User: The target is cingulin from Limosilactobacillus equigenerosi, possibly just one domain of it: MDKSELQQVQAALASEKEAYQKENQRVKDVLEEMVSVRNQLHDDYEGILDNTLALLTDEEDAELRKLAIQKYEQADSELMEGYRSAFSKTMDEWEDFKVTSRRKQAKLEDQIMTLKRKEK

The starting nanobody, numbered sequentially along its chain, is: QVQLVESGGGLVQPGGSLRLSCAASGFTVSDYTMAWFRQAPGKEREGVSWLLGSVGLTTYVDSVKDRFTISRHNANNTVYLQMNMLKPEDTAIYYCAASRRHLGFLSGEYYDYWGQGTQVTVSS

Computed backbone of the complex, before any changes:
Amino acid sequence: MDKSELQQVQAALASEKEAYQKENQRVKDVLEEMVSVRNQLHDDYEGILDNTLALLTDEEDAELRKLAIQKYEQADSELMEGYRSAFSKTMDEWEDFKVTSRRKQAKLEDQIMTLKRKEK
Amino acid sequence: QVQLVESGGGLVQPGGSLRLSCAASGFTVSDYTMAWFRQAPGKEREGVSWLLGSVGLTTYVDSVKDRFTISRHNANNTVYLQMNMLKPEDTAIYYCAASRRHLGFLSGEYYDYWGQGTQVTVSS
């Protein structure tokens, strides 16, 4: 029946909108975890450096202090690069999902318009 | 032509609130990572808050977490920074910035567009 077909397409649109919101939230949760992990590792690296420098307070320790700072900076830089790469990849996947989902919704909206015209 | 215009700065007592606005033209704010930076006298400019494109994730530097809220209004293409429980150490020039890269904690060198800044002063 015409109303059953219209109701089916309307339900499909509602389902796609729900899937869009669920995927948006899933991506936010993944990105928030990446932020949390990056922050925790950065804090851990900074704590290790601080503890090391607290033990290297004499003038004769100057070269060891420089080495410790250099190793910290290298580790933190590698952390940021890994974070940046993973974060960017996830954002690209979200963009692809968004484009596909919006296209599906537009097609369903067009179908609803067509079916409503046929009812009158 | 791209333009970012900040407003809403001023003088406020400790514990007070301010809302900064960043009106954007020439691009759509939901397509970019919008960020607030600040620069206190004698200090390096630092990132404060980020709002990441259409995904809508927000991030904050630890010192403002739970006190500041970044948001946007797509209908007027404007980004906001709600600043609550303000402290003297929040005193700075606040800048709105936009980047094509969608990443929290990006340093200023990754930002394509900048506003002129708005002064926030927290003093009794």
């Amino acid at each position: 029946m015409d109303k059953s077909e219209l109701q089916q397409v309307q339900a499909a649109l509602a389902s796609e909108k729900e899937a869009y919101q669920k995927e948006n939230q899933r991506v936010k949760d993944v990105l928030e975890e990446m932020v949390s992990v990056r922050n925790q590792l950065h804090d851990d690296y900074e704590g290790i450096l601080d503890n090391t420098l607290a033990l290297l307070t004499d003038e004769e320790d100057a070269e060891l202090r420089k080495l410790a700072i250099q190793k910290y900076e290298q580790a933190d830089s590698e952390l940021m690069e890994g974070y940046r790469s993973a974060f960017s990849k996830t954002m690209d996947e979200w963009e692809d999902f968004k484009v596909t989902s919006r296209r599906k919704q537009a097609k369903l909206e067009d179908q609803i318009m067509t079916l409503k015209r046929k009812e009158k | 032509q791209v333009q970012l215009v900040e407003s809403g700065g001023g003088l406020v007592q400790p514990g007070g609130s301010l809302r900064l606005s960043c009106a954007a033209s020439g691009f759509t704010v939901s397509d970019y990572t919008m960020a607030w930076f600040r620069q206190a006298p004698g200090k390096e400019r630092e990132g404060v808050s980020w709002l990441l494109g259409s995904v809508g994730l927000t991030t904050y530097v630890d010192s403002v977490k739970d006190r500041f809220t970044i948001s946007r209004h797509n209908a007027n293409n404007t980004v906001y920074l709600q600043m609550n429980m303000l402290k003297p150490e929040d005193t700075a020039i606040y800048y709105c910035a936009a980047s094509r890269r969608h990443l929290g904690f990006l340093s200023g060198e990754y930002y394509d567009y900048w506003g002129q800044g708005t002064q926030v002063t927290v003093s009794s």

Advisor: All the structures and binding outcomes here are computed predictions, and none is a measurement.

User: What happens with V55A and L57V in the nanobody's CDR2?

Advisor: Val55 rests against the target's Val27, Leu31, Met91 and Trp94, with a backbone hydrogen bond to Asn24, while Leu57 lies on Leu31 and Glu32. The design ranks far worse and has no reliable pose. Shortening both side chains probably leaves a hydrophobic patch underfilled.

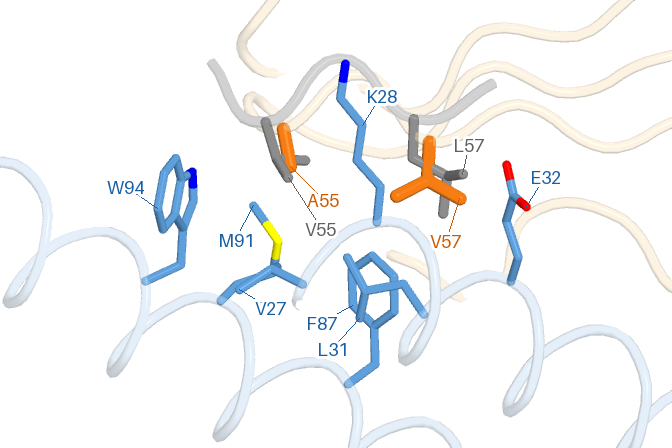
V55A and L57V near Val27, Leu31, Met91 and Trp94, with old side chains gray, new ones orange and target residues blue. These views use one predicted model apiece and draw its polar contacts as dashes; the text counts only contacts that most of the models share.

User: And V55F alone?

Advisor: This puts a ring where valine meets the target's Val27, Leu31, Met91 and Trp94. It ranks worse, with an uncertain pose. The site may be too snug for phenylalanine.

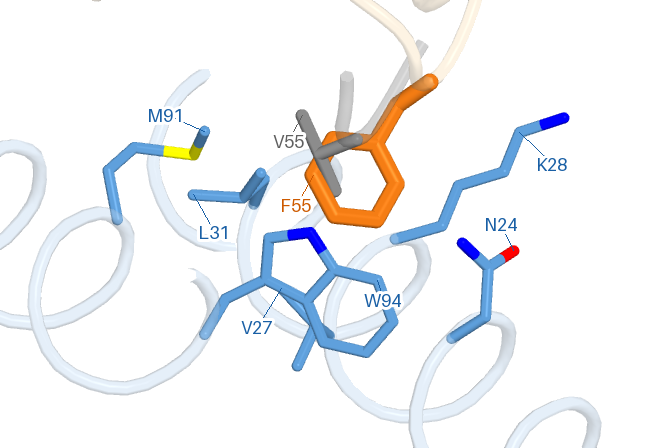
V55F with the target's Asn24, Val27, Leu31, Met91 and Trp94.

User: What about L103I, G104F and F105G in CDR3?

Advisor: Leu103 leans on the target's Arg84, Gly104 grazes Tyr83, and Phe105 brushes Met80 and Tyr83. The trio ranks worse and cannot be placed reliably. Moving the ring and the flexible glycine could distort the loop.

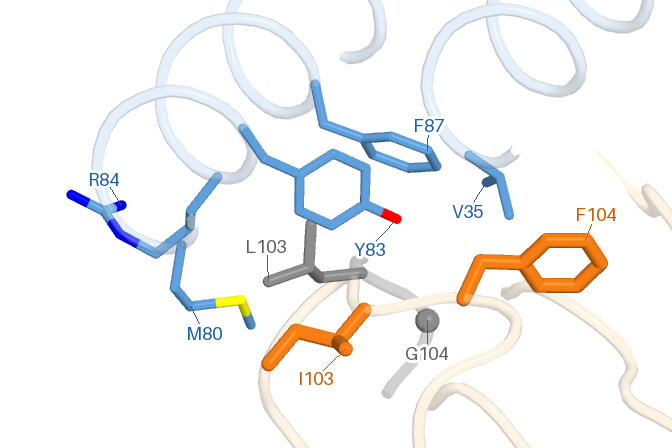
L103I and G104F near the target's Tyr83, Arg84 and Phe87.

User: How do S54Y and G104I fare?

Advisor: Ser54, in CDR2, hydrogen-bonds to the target's Trp94 and Glu95, and Gly104 only skims Tyr83. This design ranks far worse, without a dependable pose. Either larger side chain might crowd the interface.

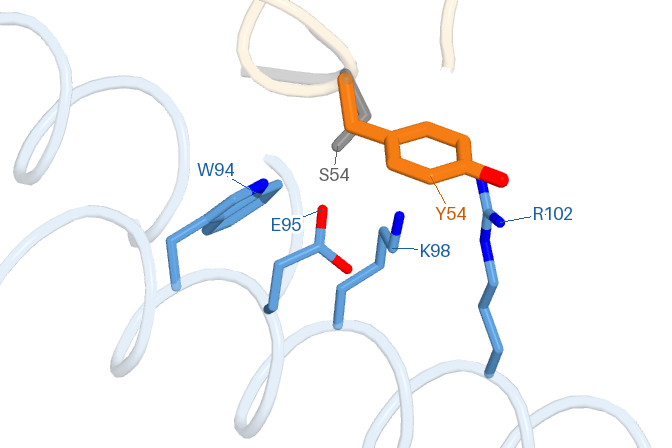
S54Y, laid onto the earlier design's pose, near the target's Trp94, Glu95 and Lys98.

User: And S54F with L103Q?

Advisor: These replace the serine bonded to the target's Trp94 and Glu95 and the leucine against Arg84. Together they rank far worse, and the pose is unresolved. Phenylalanine cannot make serine's hydrogen bonds, and glutamine is less suited to nonpolar packing, so either could be responsible.

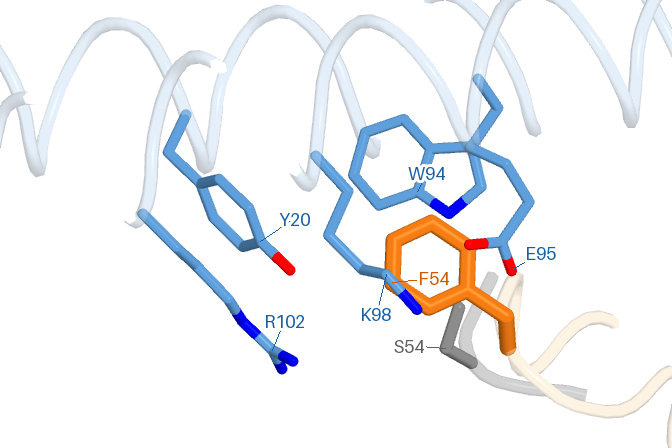
S54F, laid onto the earlier design's pose, beside the target's Trp94, Glu95 and Lys98.

User: What do F105I and Y110I do in CDR3?

Advisor: Phe105 has only slight contact with the target's Met80 and Tyr83, while Tyr110 lies against Arg84 and hydrogen-bonds to it. The pair ranks better and becomes the working design. Ile105 settles onto Met80 and Tyr83, and Ile110 makes no consistent target contact. Closer packing may outweigh the lost bond, but neither change is tested alone.

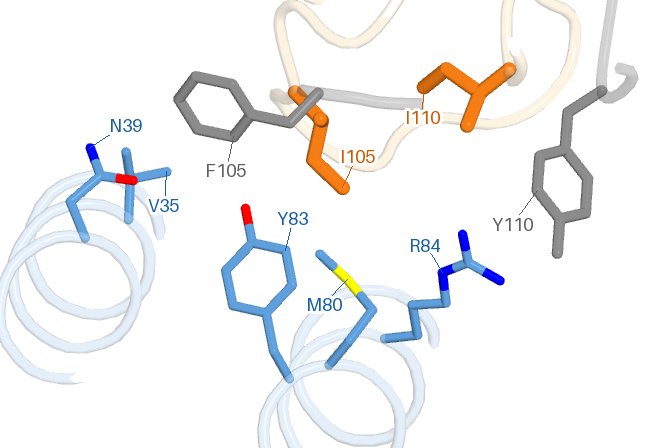
F105I and Y110I with the target's Met80, Tyr83 and Arg84.

User: Starting from there, what about S54G and L103V?

Advisor: Ser54 now hydrogen-bonds to the target's Trp94, Glu95 and Lys98. Leu103 rests on Arg84, its backbone bonded to Tyr83. The result ranks far worse, with no trustworthy pose. Trimming both probably sacrifices polar contacts and packing at once.

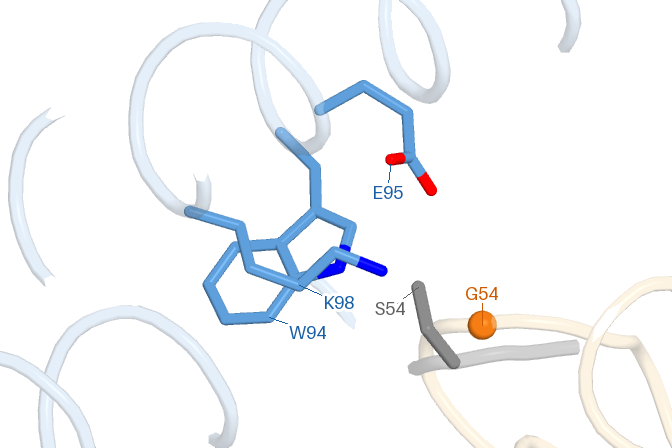
S54G near the target's Trp94, Glu95 and Lys98.

User: And G104D by itself?

Advisor: Gly104 lightly touches the target's Val35, Tyr83 and Phe87. With aspartate the design ranks worse. Asp104 forms a salt bridge with Arg84 and Leu103 reaches Ser88, but Leu103 loses its backbone bond to Tyr83 and Leu57 leaves Lys28. In this setting, the rearrangement may cost more than the charge pair returns.

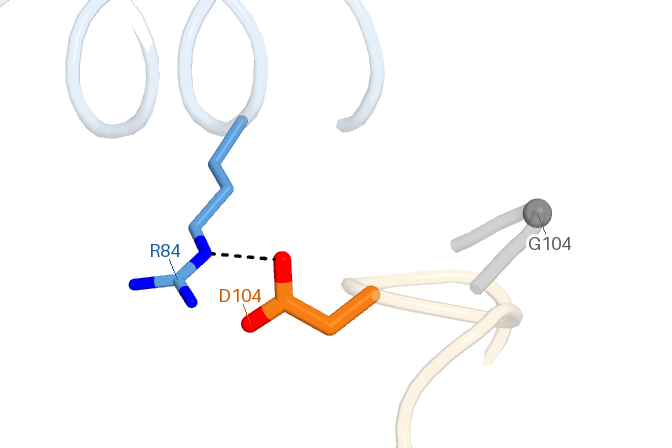
G104D beside the target's Arg84, with the old binder laid onto the new pose.

User: What if S54D, G104D and I105F come together?

Advisor: Beforehand, Ser54 bonds to the target's Trp94, Glu95 and Lys98, Gly104 grazes Val35, Tyr83 and Phe87, and Ile105 sits on Met80 and Tyr83. The combination ranks better, making it the working design. Asp54 keeps the Trp94 bond and forms a salt bridge with Lys98, despite the like charge of nearby Glu95. Asp104 pairs with Arg84, and the restored Phe105 now lies on Val35 and Phe87. Since G104D alone ranks worse, the gain seems to need one or both of its companions.

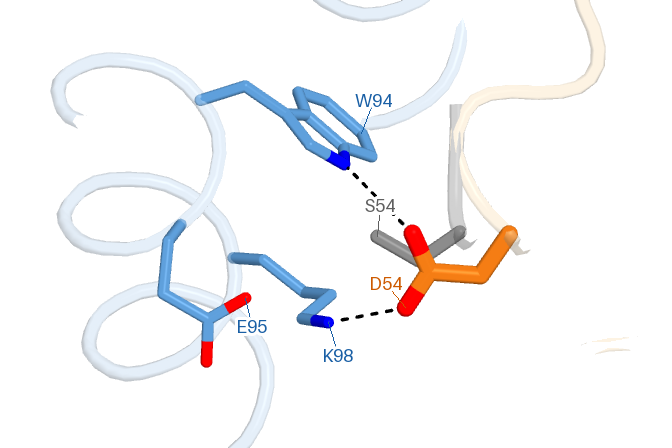
S54D with the target's Trp94, Glu95 and Lys98.

User: How does G56D do in CDR2?

Advisor: Gly56 just brushes the target's Lys28. The change ranks far worse. Asp56 makes no salt bridge with that lysine, while Val55 loses its backbone bond to Asn24, Leu57 its contact with Lys28, and Asp54 its packing on Lys98. The loop may need a backbone shape that glycine adopts most easily.

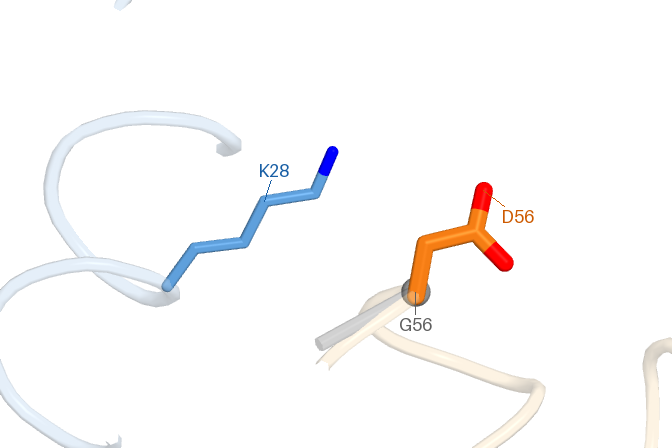
G56D next to the target's Lys28.

User: What about D54E with G56R?

Advisor: Asp54 engages the target's Trp94 and Lys98, and Gly56 sits at the edge of Lys28. This pair ranks worse. Glu54 forms salt bridges with the target's Lys98 and Arg102 and a backbone bond to Asn24, but lacks the Trp94 bond. Arg56 only grazes Asn24 and Lys28, and Leu57 trades Lys28 for Phe87. Losing glycine may again be costly, though the two effects cannot be separated.

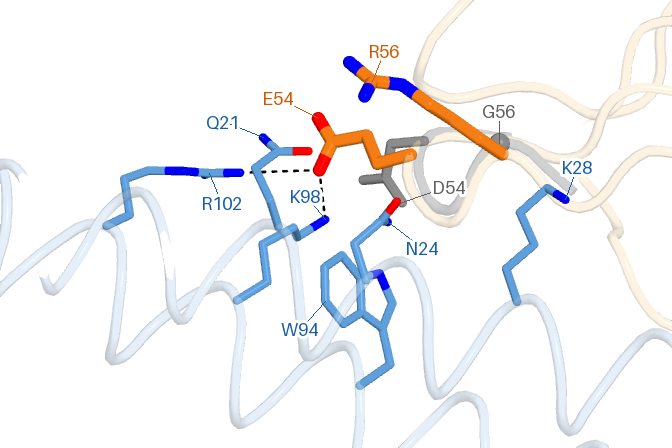
D54E and G56R near the target's Asn24, Lys28, Lys98 and Arg102.

User: And D54W?

Advisor: Tryptophan replaces the aspartate that bonds to the target's Trp94 and pairs with Lys98. It ranks far worse, and no clear pose emerges. A bulky, uncharged ring probably fits this polar spot poorly.

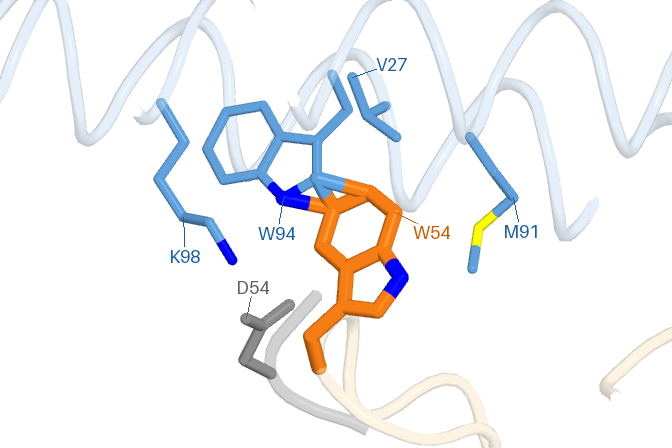
D54W with the target's Val27, Met91, Trp94 and Lys98.

User: What comes of H102S and L103I in CDR3?

Advisor: His102 rests on the target's Met91, and Leu103 on Arg84 and Phe87. The design ranks about the same, so the working design stays. Ser102 only skims Phe87 and Met91, Ile103 keeps Arg84, and Leu57 slips off Leu31 and Glu32. The contacts do not explain why these losses cost so little.

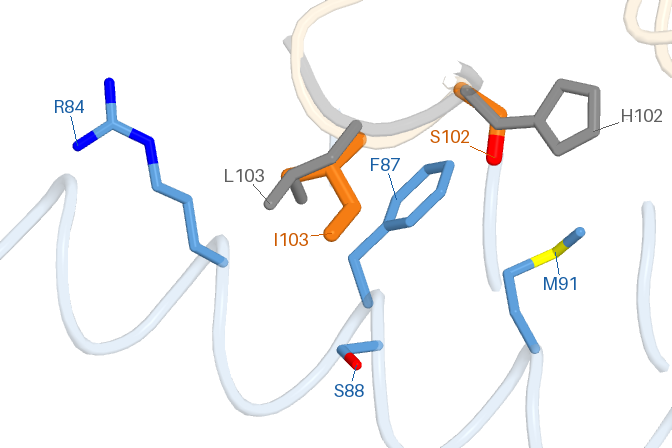
H102S and L103I near the target's Arg84, Phe87 and Met91.

User: How about G56Y, H102Y and F105I?

Advisor: Gly56 borders the target's Lys28, His102 meets Met91, and Phe105 covers Val35 and Phe87. These changes rank far worse, leaving the pose in doubt. Ile105 is tolerated in an earlier setting, so the tyrosines are likelier suspects, particularly the one replacing glycine.

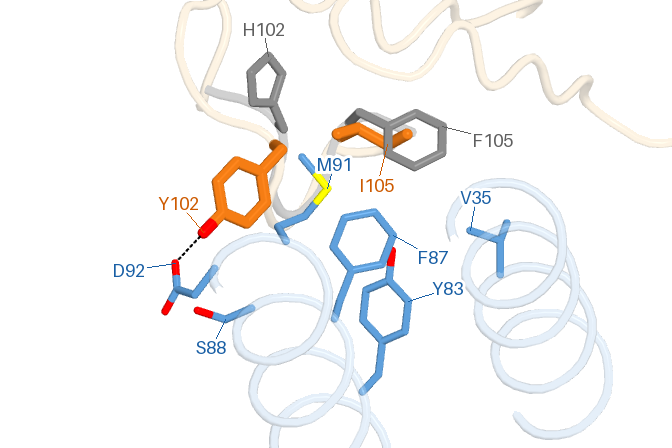
H102Y and F105I near the target's Val35, Phe87 and Met91.

User: And L57F?

Advisor: Leu57 lies along the target's Lys28, Leu31 and Glu32. With phenylalanine the design ranks better and becomes the working design. Phe57 keeps those contacts and adds Val35, probably because its ring covers more of the helix. The binder's framework Lys65 gains a salt bridge with Glu32 and its Leu106 reaches Arg38, although Asp54 loses its bond to Trp94.

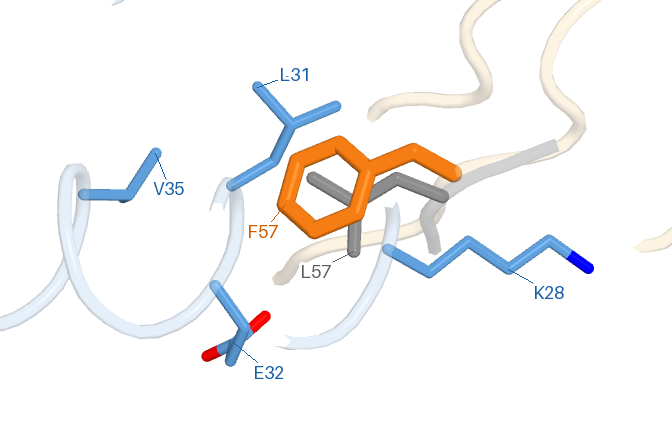
L57F with the target's Lys28, Leu31, Glu32 and Val35.

User: Which design is best overall?

Advisor: The one carrying S54D, L57F, G104D and Y110I, which ranks far better than the start and has a confidently predicted interface: QVQLVESGGGLVQPGGSLRLSCAASGFTVSDYTMAWFRQAPGKEREGVSWLLGDVGFTTYVDSVKDRFTISRHNANNTVYLQMNMLKPEDTAIYYCAASRRHLDFLSGEIYDYWGQGTQVTVSS

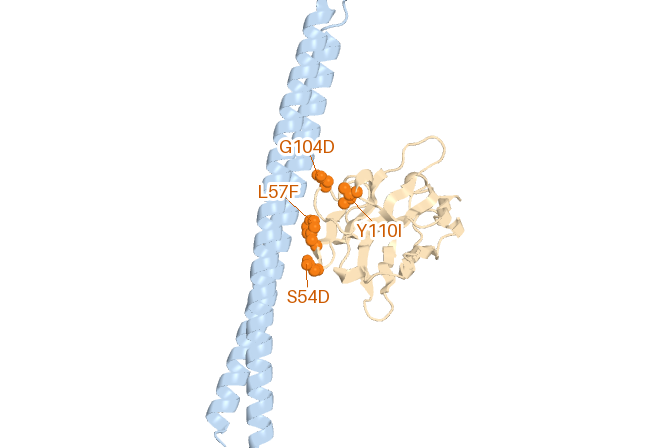
The final complex, with the target pale blue, the binder pale orange and side chains that differ from the start as orange spheres.

User: So what does this target want from a binder?

Advisor: The predictions favor covering a hydrophobic helical surface formed by the target's Leu31, Val35, Phe87, Met91 and Trp94. On the binder, that means a compact valine at 55 and an aromatic ring at 57, supported by Leu52 and Phe105 against the target's Phe87. Leu103 packs against the target's Arg84, while positions 102 and 103 tolerate serine and isoleucine together.

Around that surface, the predictions favor complementary charges: the binder's Asp54 with the target's Lys98, Lys65 with Glu32, and Asp104 with Arg84, though Asp104 succeeds only alongside other changes. They favor keeping the binder's Gly56, since every design replacing it ranks worse, and avoiding aromatic rings at 54 and 55 or shortening 55 and 57 together. An added salt bridge is no guarantee of better predicted binding when neighboring contacts are lost.